The target was a bacterial DUF3846 domain-containing protein: MAAETKRLGLIELTGKHLLEGLSRMKAFLIDPAARTVTAYNFYGHQDDIAKAIECSDVHSIRVTSNETLYVDDNGLFNDEKLDHPWELVGYDSPLVGKALLLGCDAAGDIVPSNYERIKEMVFWRTEAEASVMFSWR

The starting binder was a nanobody, numbered here sequentially along its chain: QVQLQESGGGLVQAGGSLRLSCAASGTTSRIFLMGWYRQAPGKERELVAGITSRGSTKYADSVKSRFTISRDNAKNTVYLQMNSLKPEDTAVYYCAADVLLGLVERYWGQGTQVTVSS

A model of the two together, with the target as the first chain:
Amino acid sequence: MAAETKRLGLIELTGKHLLEGLSRMKAFLIDPAARTVTAYNFYGHQDDIAKAIECSDVHSIRVTSNETLYVDDNGLFNDEKLDHPWELVGYDSPLVGKALLLGCDAAGDIVPSNYERIKEMVFWRTEAEASVMFSWR
Amino acid sequence: QVQLQESGGGLVQAGGSLRLSCAASGTTSRIFLMGWYRQAPGKERELVAGITSRGSTKYADSVKSRFTISRDNAKNTVYLQMNSLKPEDTAVYYCAADVLLGLVERYWGQGTQVTVSS
């Protein structure tokens, strides 16, 4: 009786994340459509960042010596993303689309982030401002 | 204010090549997006190619593989290499530059005529 119950429970431990050896990393997700910056559990390698922020090509911005922000590199060319522009303190280009903050180590590898101050560095633009900013479309 | 100086337009035979240049001056702020637009008589202005300060590019489908946009950030200059030109590429070509000054400000050049003869 007890042995059969234990064996059935083990099947649920073979999730994709365990099979690929992926570890959970604390990150922060910037969602301009929702106007949120939230703690986010990132599973994956560098290649999986594009999926998490829903873009084809990723650009990195150094926020601190230990924190890197990953943004949509082609977002300004995607009309669907232009309705929710946002800004990062000290960055001299508007940004669109989702972004992900992760830590980086001395080797350049991604690591978890506890940099809560990212919430203070993000500024949302209104849809009215977006219409003026991107009137070329 | 930002000023744009366009050059390189002219008359060329079909199959030929032209290189357009556009130099921007009058700003200390980064120009985060530069591009080329064109307008043929009776048609709306359309994007031909764009390039960000980071080097990301976009092309209209009609010019993909034939045109190449490039940028020299030190000179604030954008280039459009136009190869395998067709009569339907005939238009006034306009340079554009975008700067973040509280809001995005877009500046236009005066345009340069490109005429492709058959």

The site consisted largely of loops, where the target's acidic Asp73 and Asp92 lay among the nonpolar surfaces of Leu76, Phe77, Pro94, Met133 and Trp136. All three of the nanobody's CDR loops touched it. Every structure and effect described here came from computational prediction and evaluation of the interface, not from experiment.

## Variant 1: Lys58Gln

Lys58Gln, in CDR2, was disfavored by the calculation. The lysine had rested against the target's Phe77 and hydrogen-bonded to its backbone. Glutamine is shorter and uncharged and may have served neither role as well, though the variant could not be placed reliably.

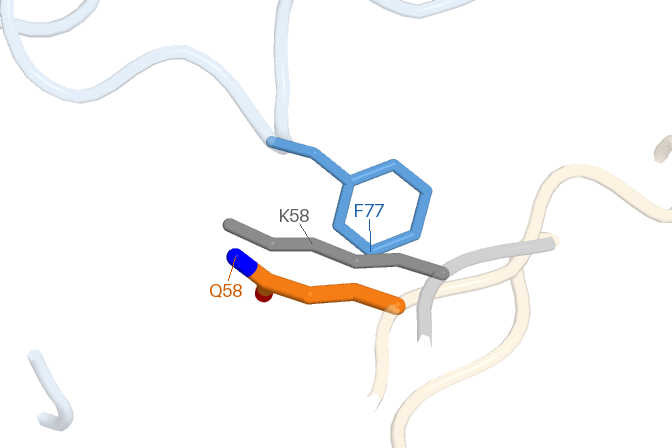
Lys58Gln beside the target's Phe77, with the old side chain gray, the new one orange and target residues blue. Here and below, any dashes link polar atoms that lie close in one sampled model; the description keeps to bonds found in a majority of the models.

## Variant 2: Arg30Ile and Thr52Val

Together, Arg30Ile in CDR1 and Thr52Val in CDR2 were expected to reduce affinity. Arg30 had formed a salt bridge with the target's Asp92, which isoleucine cannot do, while Thr52 had lain against the target's Phe77. No dependable pose emerged, and either mutation could have been responsible.

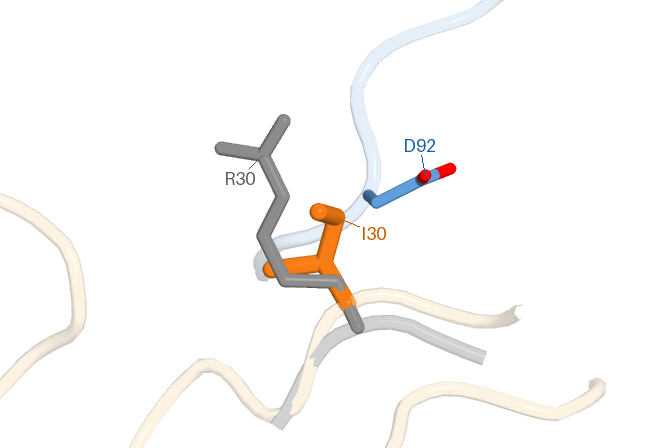
Arg30Ile with the target's Asp92.

## Variant 3: Arg30Lys and Leu33Tyr

The CDR1 pair Arg30Lys and Leu33Tyr was strongly disfavored by the calculation. Lysine preserved the charge that had faced the target's Asp92, but tyrosine added bulk where leucine had fitted against the target's Phe77 and Trp136. Crowding was plausible, although the pose was too uncertain to show it.

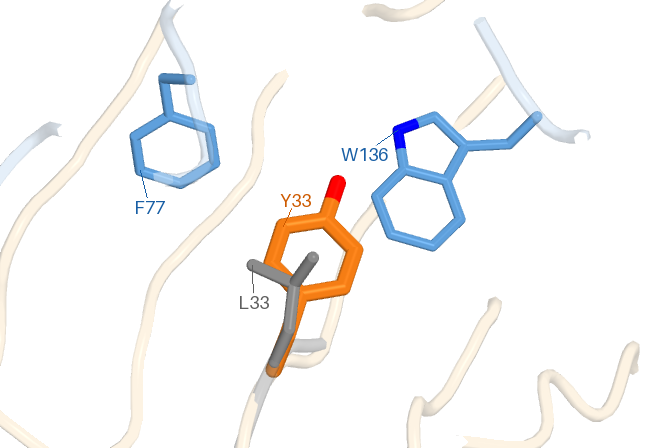
Leu33Tyr with the target's Phe77 and Trp136, the variant laid onto the parent's pose.

## Variant 4: Arg54His and Leu100Trp

Arg54His in CDR2 with Leu100Trp in CDR3 was expected to enhance affinity, and this variant became the parent. Tryptophan kept leucine's contacts with the target's Asp92, Ser93 and Pro94 and reached further, to Glu87 and Met133. Histidine still touched the target's His59 and hydrogen-bonded to Asp73, but gave up arginine's salt bridge there. Elsewhere, the binder's Arg30 lost its salt bridge and Val104 gained contact with the target's Phe134. The broad indole ring probably offset the lost ion pairs, though neither mutation was tested alone.

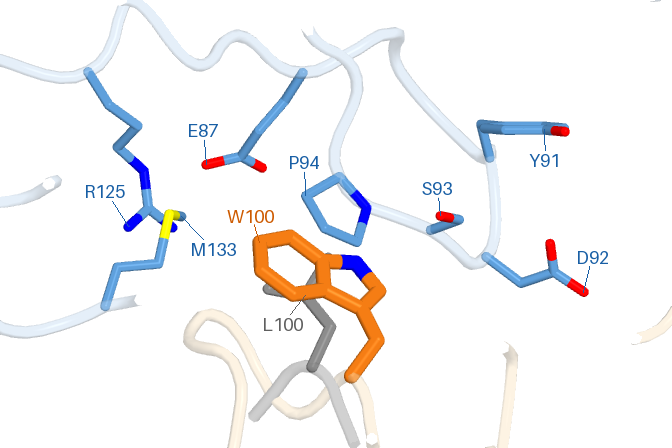
Leu100Trp among the target's Glu87, Asp92, Ser93, Pro94 and Met133.

## Variant 5: Gly102Gln and Val104Tyr

A large drop in affinity was expected from Gly102Gln and Val104Tyr, both in CDR3. Gly102 had made a backbone hydrogen bond to the target's Arg125, and Val104 had nestled among the target's Pro94, Met133, Phe134 and Trp136. The pose became unreliable, perhaps because this close-fitting stretch lacked room for larger residues.

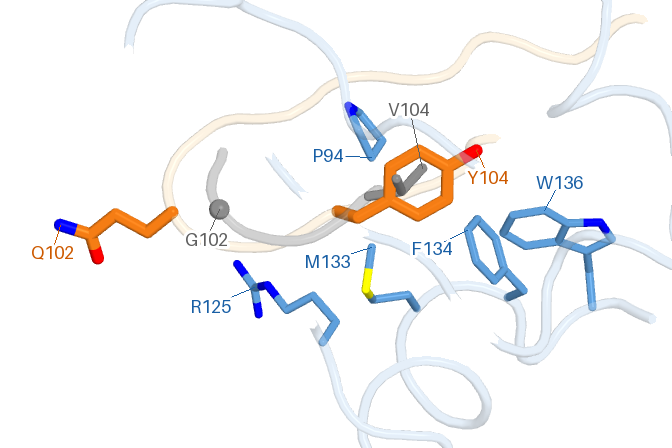
Val104Tyr and Gly102Gln near the target's Pro94, Arg125, Met133, Phe134 and Trp136.

## Variant 6: Arg106Tyr

The calculation strongly disfavored Arg106Tyr in CDR3. Arginine had lain against the target's Trp136, and the variant had no trustworthy pose. A flexible, positively charged chain may suit that indole ring better than a rigid aromatic does.

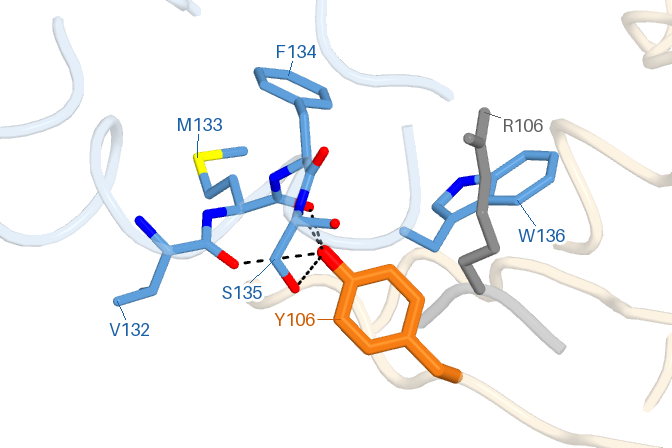
Arg106Tyr beside the target's segment from Val132 to Trp136.

## Variant 7: Leu33Trp

Leu33Trp was expected to reduce affinity sharply. In this parent, leucine touched the target's Leu76 and Phe77. With tryptophan, as earlier with tyrosine, no convincing pose was found, suggesting too little space for a large ring.

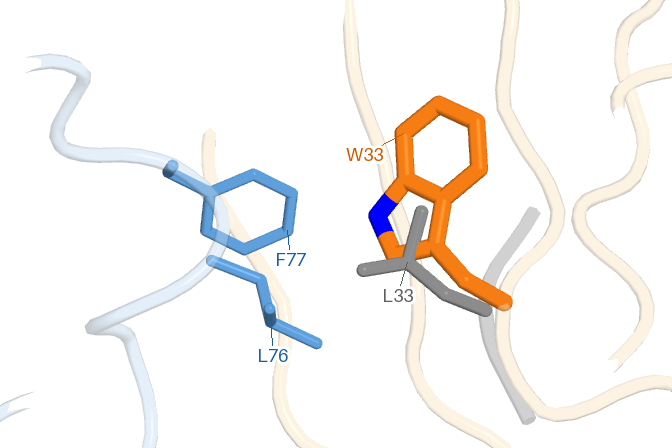
Leu33Trp with the target's Leu76 and Phe77.

## Variant 8: Ser56Asp and Gly102Phe

Ser56Asp in CDR2, combined with Gly102Phe, was heavily disfavored by the calculation and left the pose uncertain. Serine had hydrogen-bonded to the target's Asp73, so aspartate would probably set like charges together. Phenylalanine also replaced the glycine that bonded to the target's Arg125, so the cause remained ambiguous.

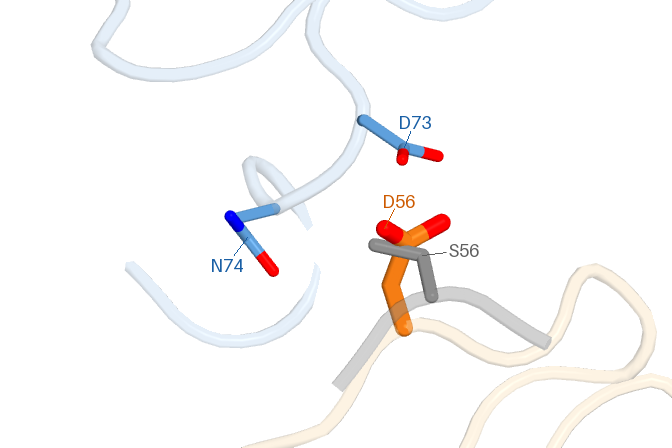
Ser56Asp near the target's Asp73 and Asn74.

## Variant 9: Phe32His and Trp100Asp

With Phe32His in CDR1 and Trp100Asp, affinity was expected to fall steeply. Both original rings had covered the target's Ser93 and Pro94. The nanobody adopted a different pose, in which His32 touched the target's Gly90 and Asp100 had no stable partner. Losing nonpolar surface while adding an acid near the target's Glu87 and Asp92 probably undermined the original arrangement.

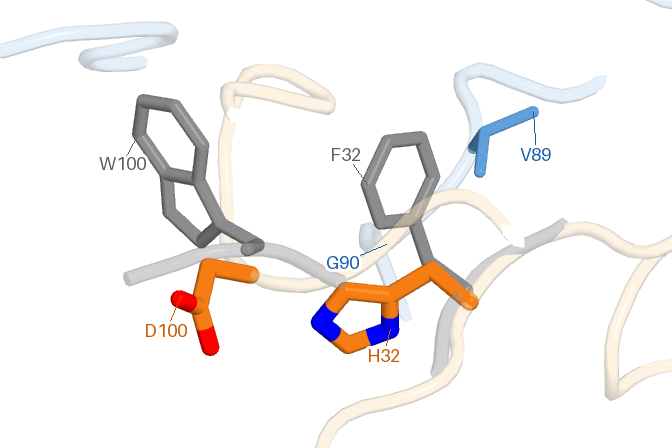
Trp100Asp and Phe32His with the target's Val89 and Gly90, the old binder laid onto the new pose.

## Variant 10: Ser53Lys

Ser53Lys, in CDR2, was favored by the calculation and carried forward. Serine had made no consistent contact, whereas lysine formed a salt bridge with the target's Asp92, the acid previously paired with the binder's Arg30. That ion pair was the likely source of the gain. The binder's Thr52 and His54 also acquired hydrogen bonds to the target's Asp73 and His59, respectively, while Val104 left the target's Pro94.

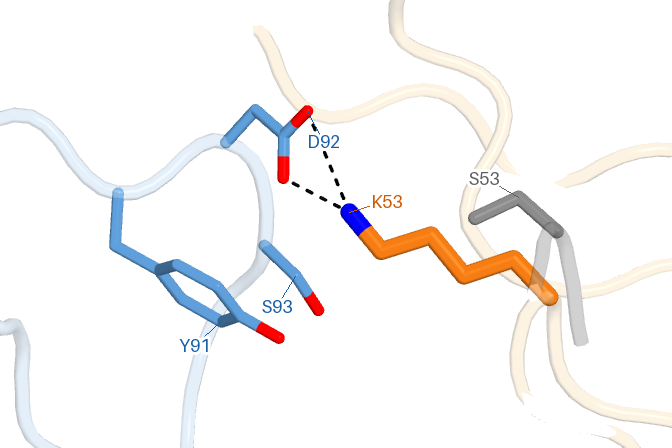
Ser53Lys with the target's Tyr91, Asp92 and Ser93.

## Variant 11: Trp100Phe and Arg106Lys

Pairing Trp100Phe with Arg106Lys was expected to reduce affinity. Lysine stayed against the target's Trp136, and phenylalanine kept most of tryptophan's contacts but fell short of the target's Met133. The binder's Val104 also lost its backbone hydrogen bond to Met133 and its contact with the target's Phe134, hinting that the larger ring had helped seat CDR3.

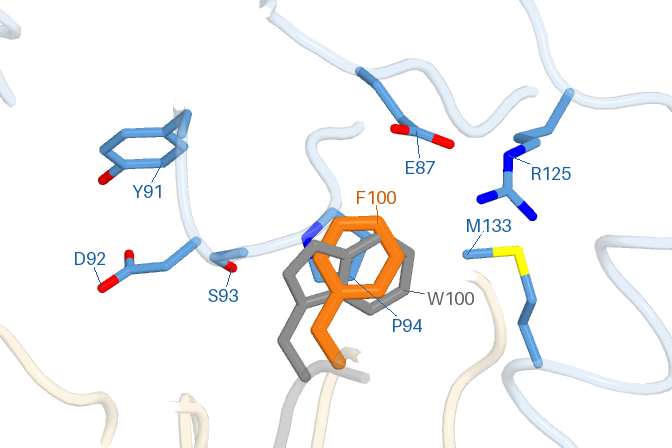
Trp100Phe among the target's Glu87, Asp92, Ser93, Pro94 and Met133.

## Variant 12: Gly50Ile and Trp100Tyr

Gly50Ile in CDR2 plus Trp100Tyr was strongly disfavored by the calculation. Gly50 had only grazed the target's Phe77. Isoleucine might have crowded that ring, or tyrosine might have covered less of tryptophan's patch; without a reliable pose, these possibilities could not be separated.

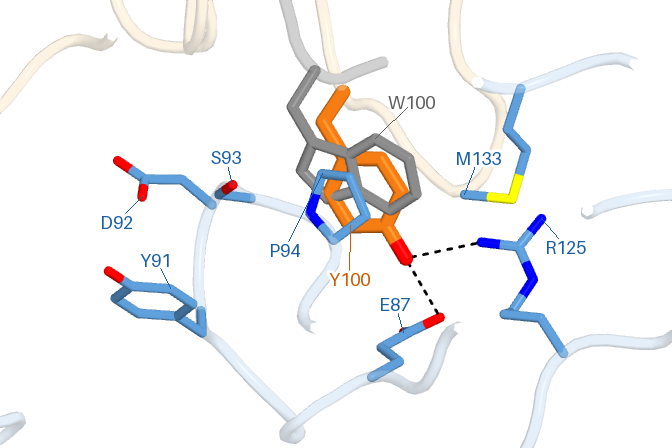
Trp100Tyr near the target's Glu87, Asp92, Ser93, Pro94 and Met133.

## Variant 13: Gly102His and Arg106Phe

Much lower affinity was expected for Gly102His with Arg106Phe. Yet histidine retained the backbone bond to the target's Arg125, and phenylalanine still met the target's Trp136. The binder's Thr52 and His54 lost their bonds to the target's Asp73 and His59, while its Ser56 gained one to the Asp73 backbone and its Asp98 paired with the target's Arg137. These exchanges did not readily explain so large a penalty.

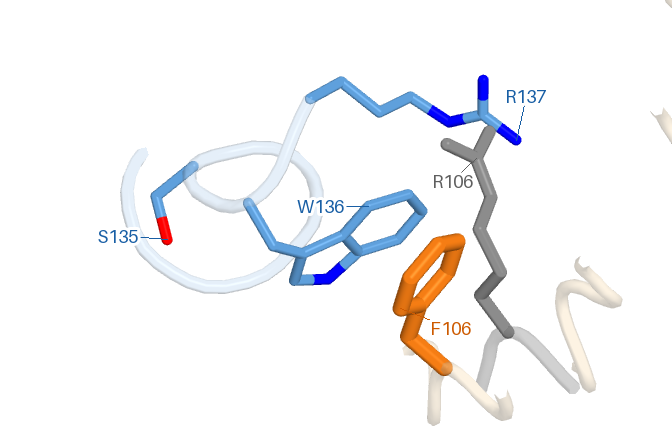
Arg106Phe beside the target's Ser135, Trp136 and Arg137.

## Variant 14: Gly55Glu and Gly102Lys

The calculation heavily disfavored Gly55Glu in CDR2 together with Gly102Lys. Gly55 had brushed the target's Asp73, but glutamate found no lasting contact, and the binder's Thr52 and Ser56 lost contact with the target's Asp73 and Asp57, respectively. Lys102 kept the backbone bond to the target's Arg125. Each mutation brought a charge near a like one, so repulsion or lost glycine flexibility may have contributed.

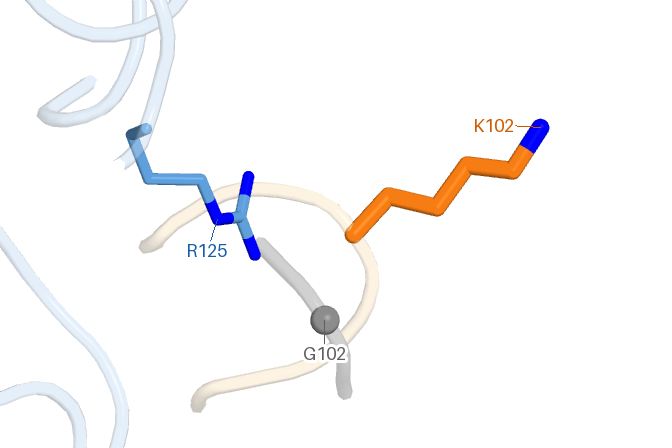
Gly102Lys with the target's Arg125.

## Variant 15: Ser56Arg and Arg106Lys

Ser56Arg with Arg106Lys was expected to enhance affinity, giving a new parent. Where serine had hydrogen-bonded to the target's Asp73, arginine formed salt bridges with both Asp57 and Asp73. Lys106 exchanged contact with the target's Trp136 for a hydrogen bond to Ser135, and the binder's Phe32 and Leu33 now touched Trp136. Some CDR2 hydrogen bonds were lost, but the new ion pairs plausibly outweighed them, although neither mutation was isolated.

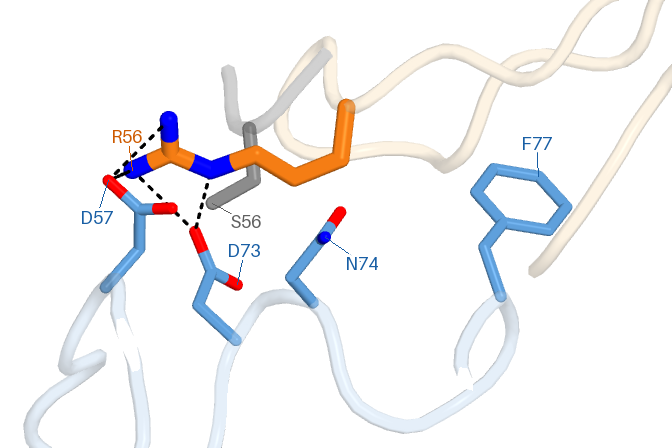
Ser56Arg with the target's Asp57, Asp73, Asn74 and Phe77.

## Variant 16: Phe32Leu and Ile51Leu

Phe32Leu, alongside Ile51Leu in CDR2, was strongly disfavored by the calculation. Leu32 kept the target's Leu76 and Pro94 but lost Ser93 and Trp136, while position 51 remained only marginally in contact with the target's Phe77. The pose shifted, creating some new contacts but breaking the salt bridge between the binder's Lys58 and the target's Asp79. The missing aromatic ring seemed the likelier cause.

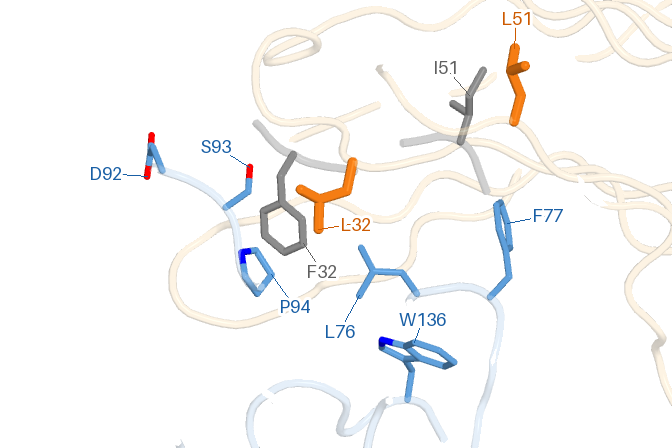
Phe32Leu and Ile51Leu with the target's Leu76, Phe77, Ser93, Pro94 and Trp136.

## The resulting design

Variant 15 was the best overall, carrying Ser53Lys, Arg54His, Ser56Arg, Leu100Trp and Arg106Lys. Its interface was confidently modelled, and it was greatly favored over the starting nanobody.

Its sequence was: QVQLQESGGGLVQAGGSLRLSCAASGTTSRIFLMGWYRQAPGKERELVAGITKHGRTKYADSVKSRFTISRDNAKNTVYLQMNSLKPEDTAVYYCAADVWLGLVEKYWGQGTQVTVSS

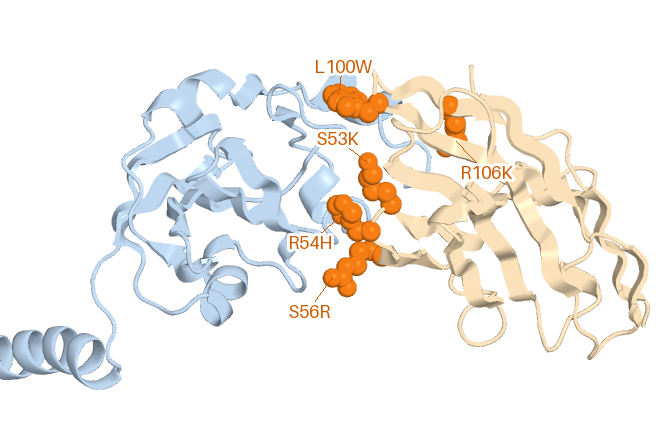
The whole final complex, with the target pale blue, the binder pale orange and side chains that differ from the start as orange spheres.

## What the target wants

The predictions favored positive CDR2 side chains facing the target's acids: Lys53 at Asp92, Arg56 at Asp57 and Asp73, and Lys58 at Asp79, with His54 hydrogen-bonding to the target's His59 and Asp73. They also favored the binder's aromatic Phe32 and Trp100 over the target's Ser93 and Pro94, with the tryptophan extending to Met133. Compact nonpolar residues appeared to suit binder positions 33 and 104, and a flexible basic residue position 106.

The calculations argued against large rings at binder positions 33 and 106, acids near the target's carboxylates, and smaller side chains at 32 and 100. Every variant that replaced the binder's Gly102 was also strongly disfavored, making glycine the cautious choice there, although each of those variants carried a second mutation.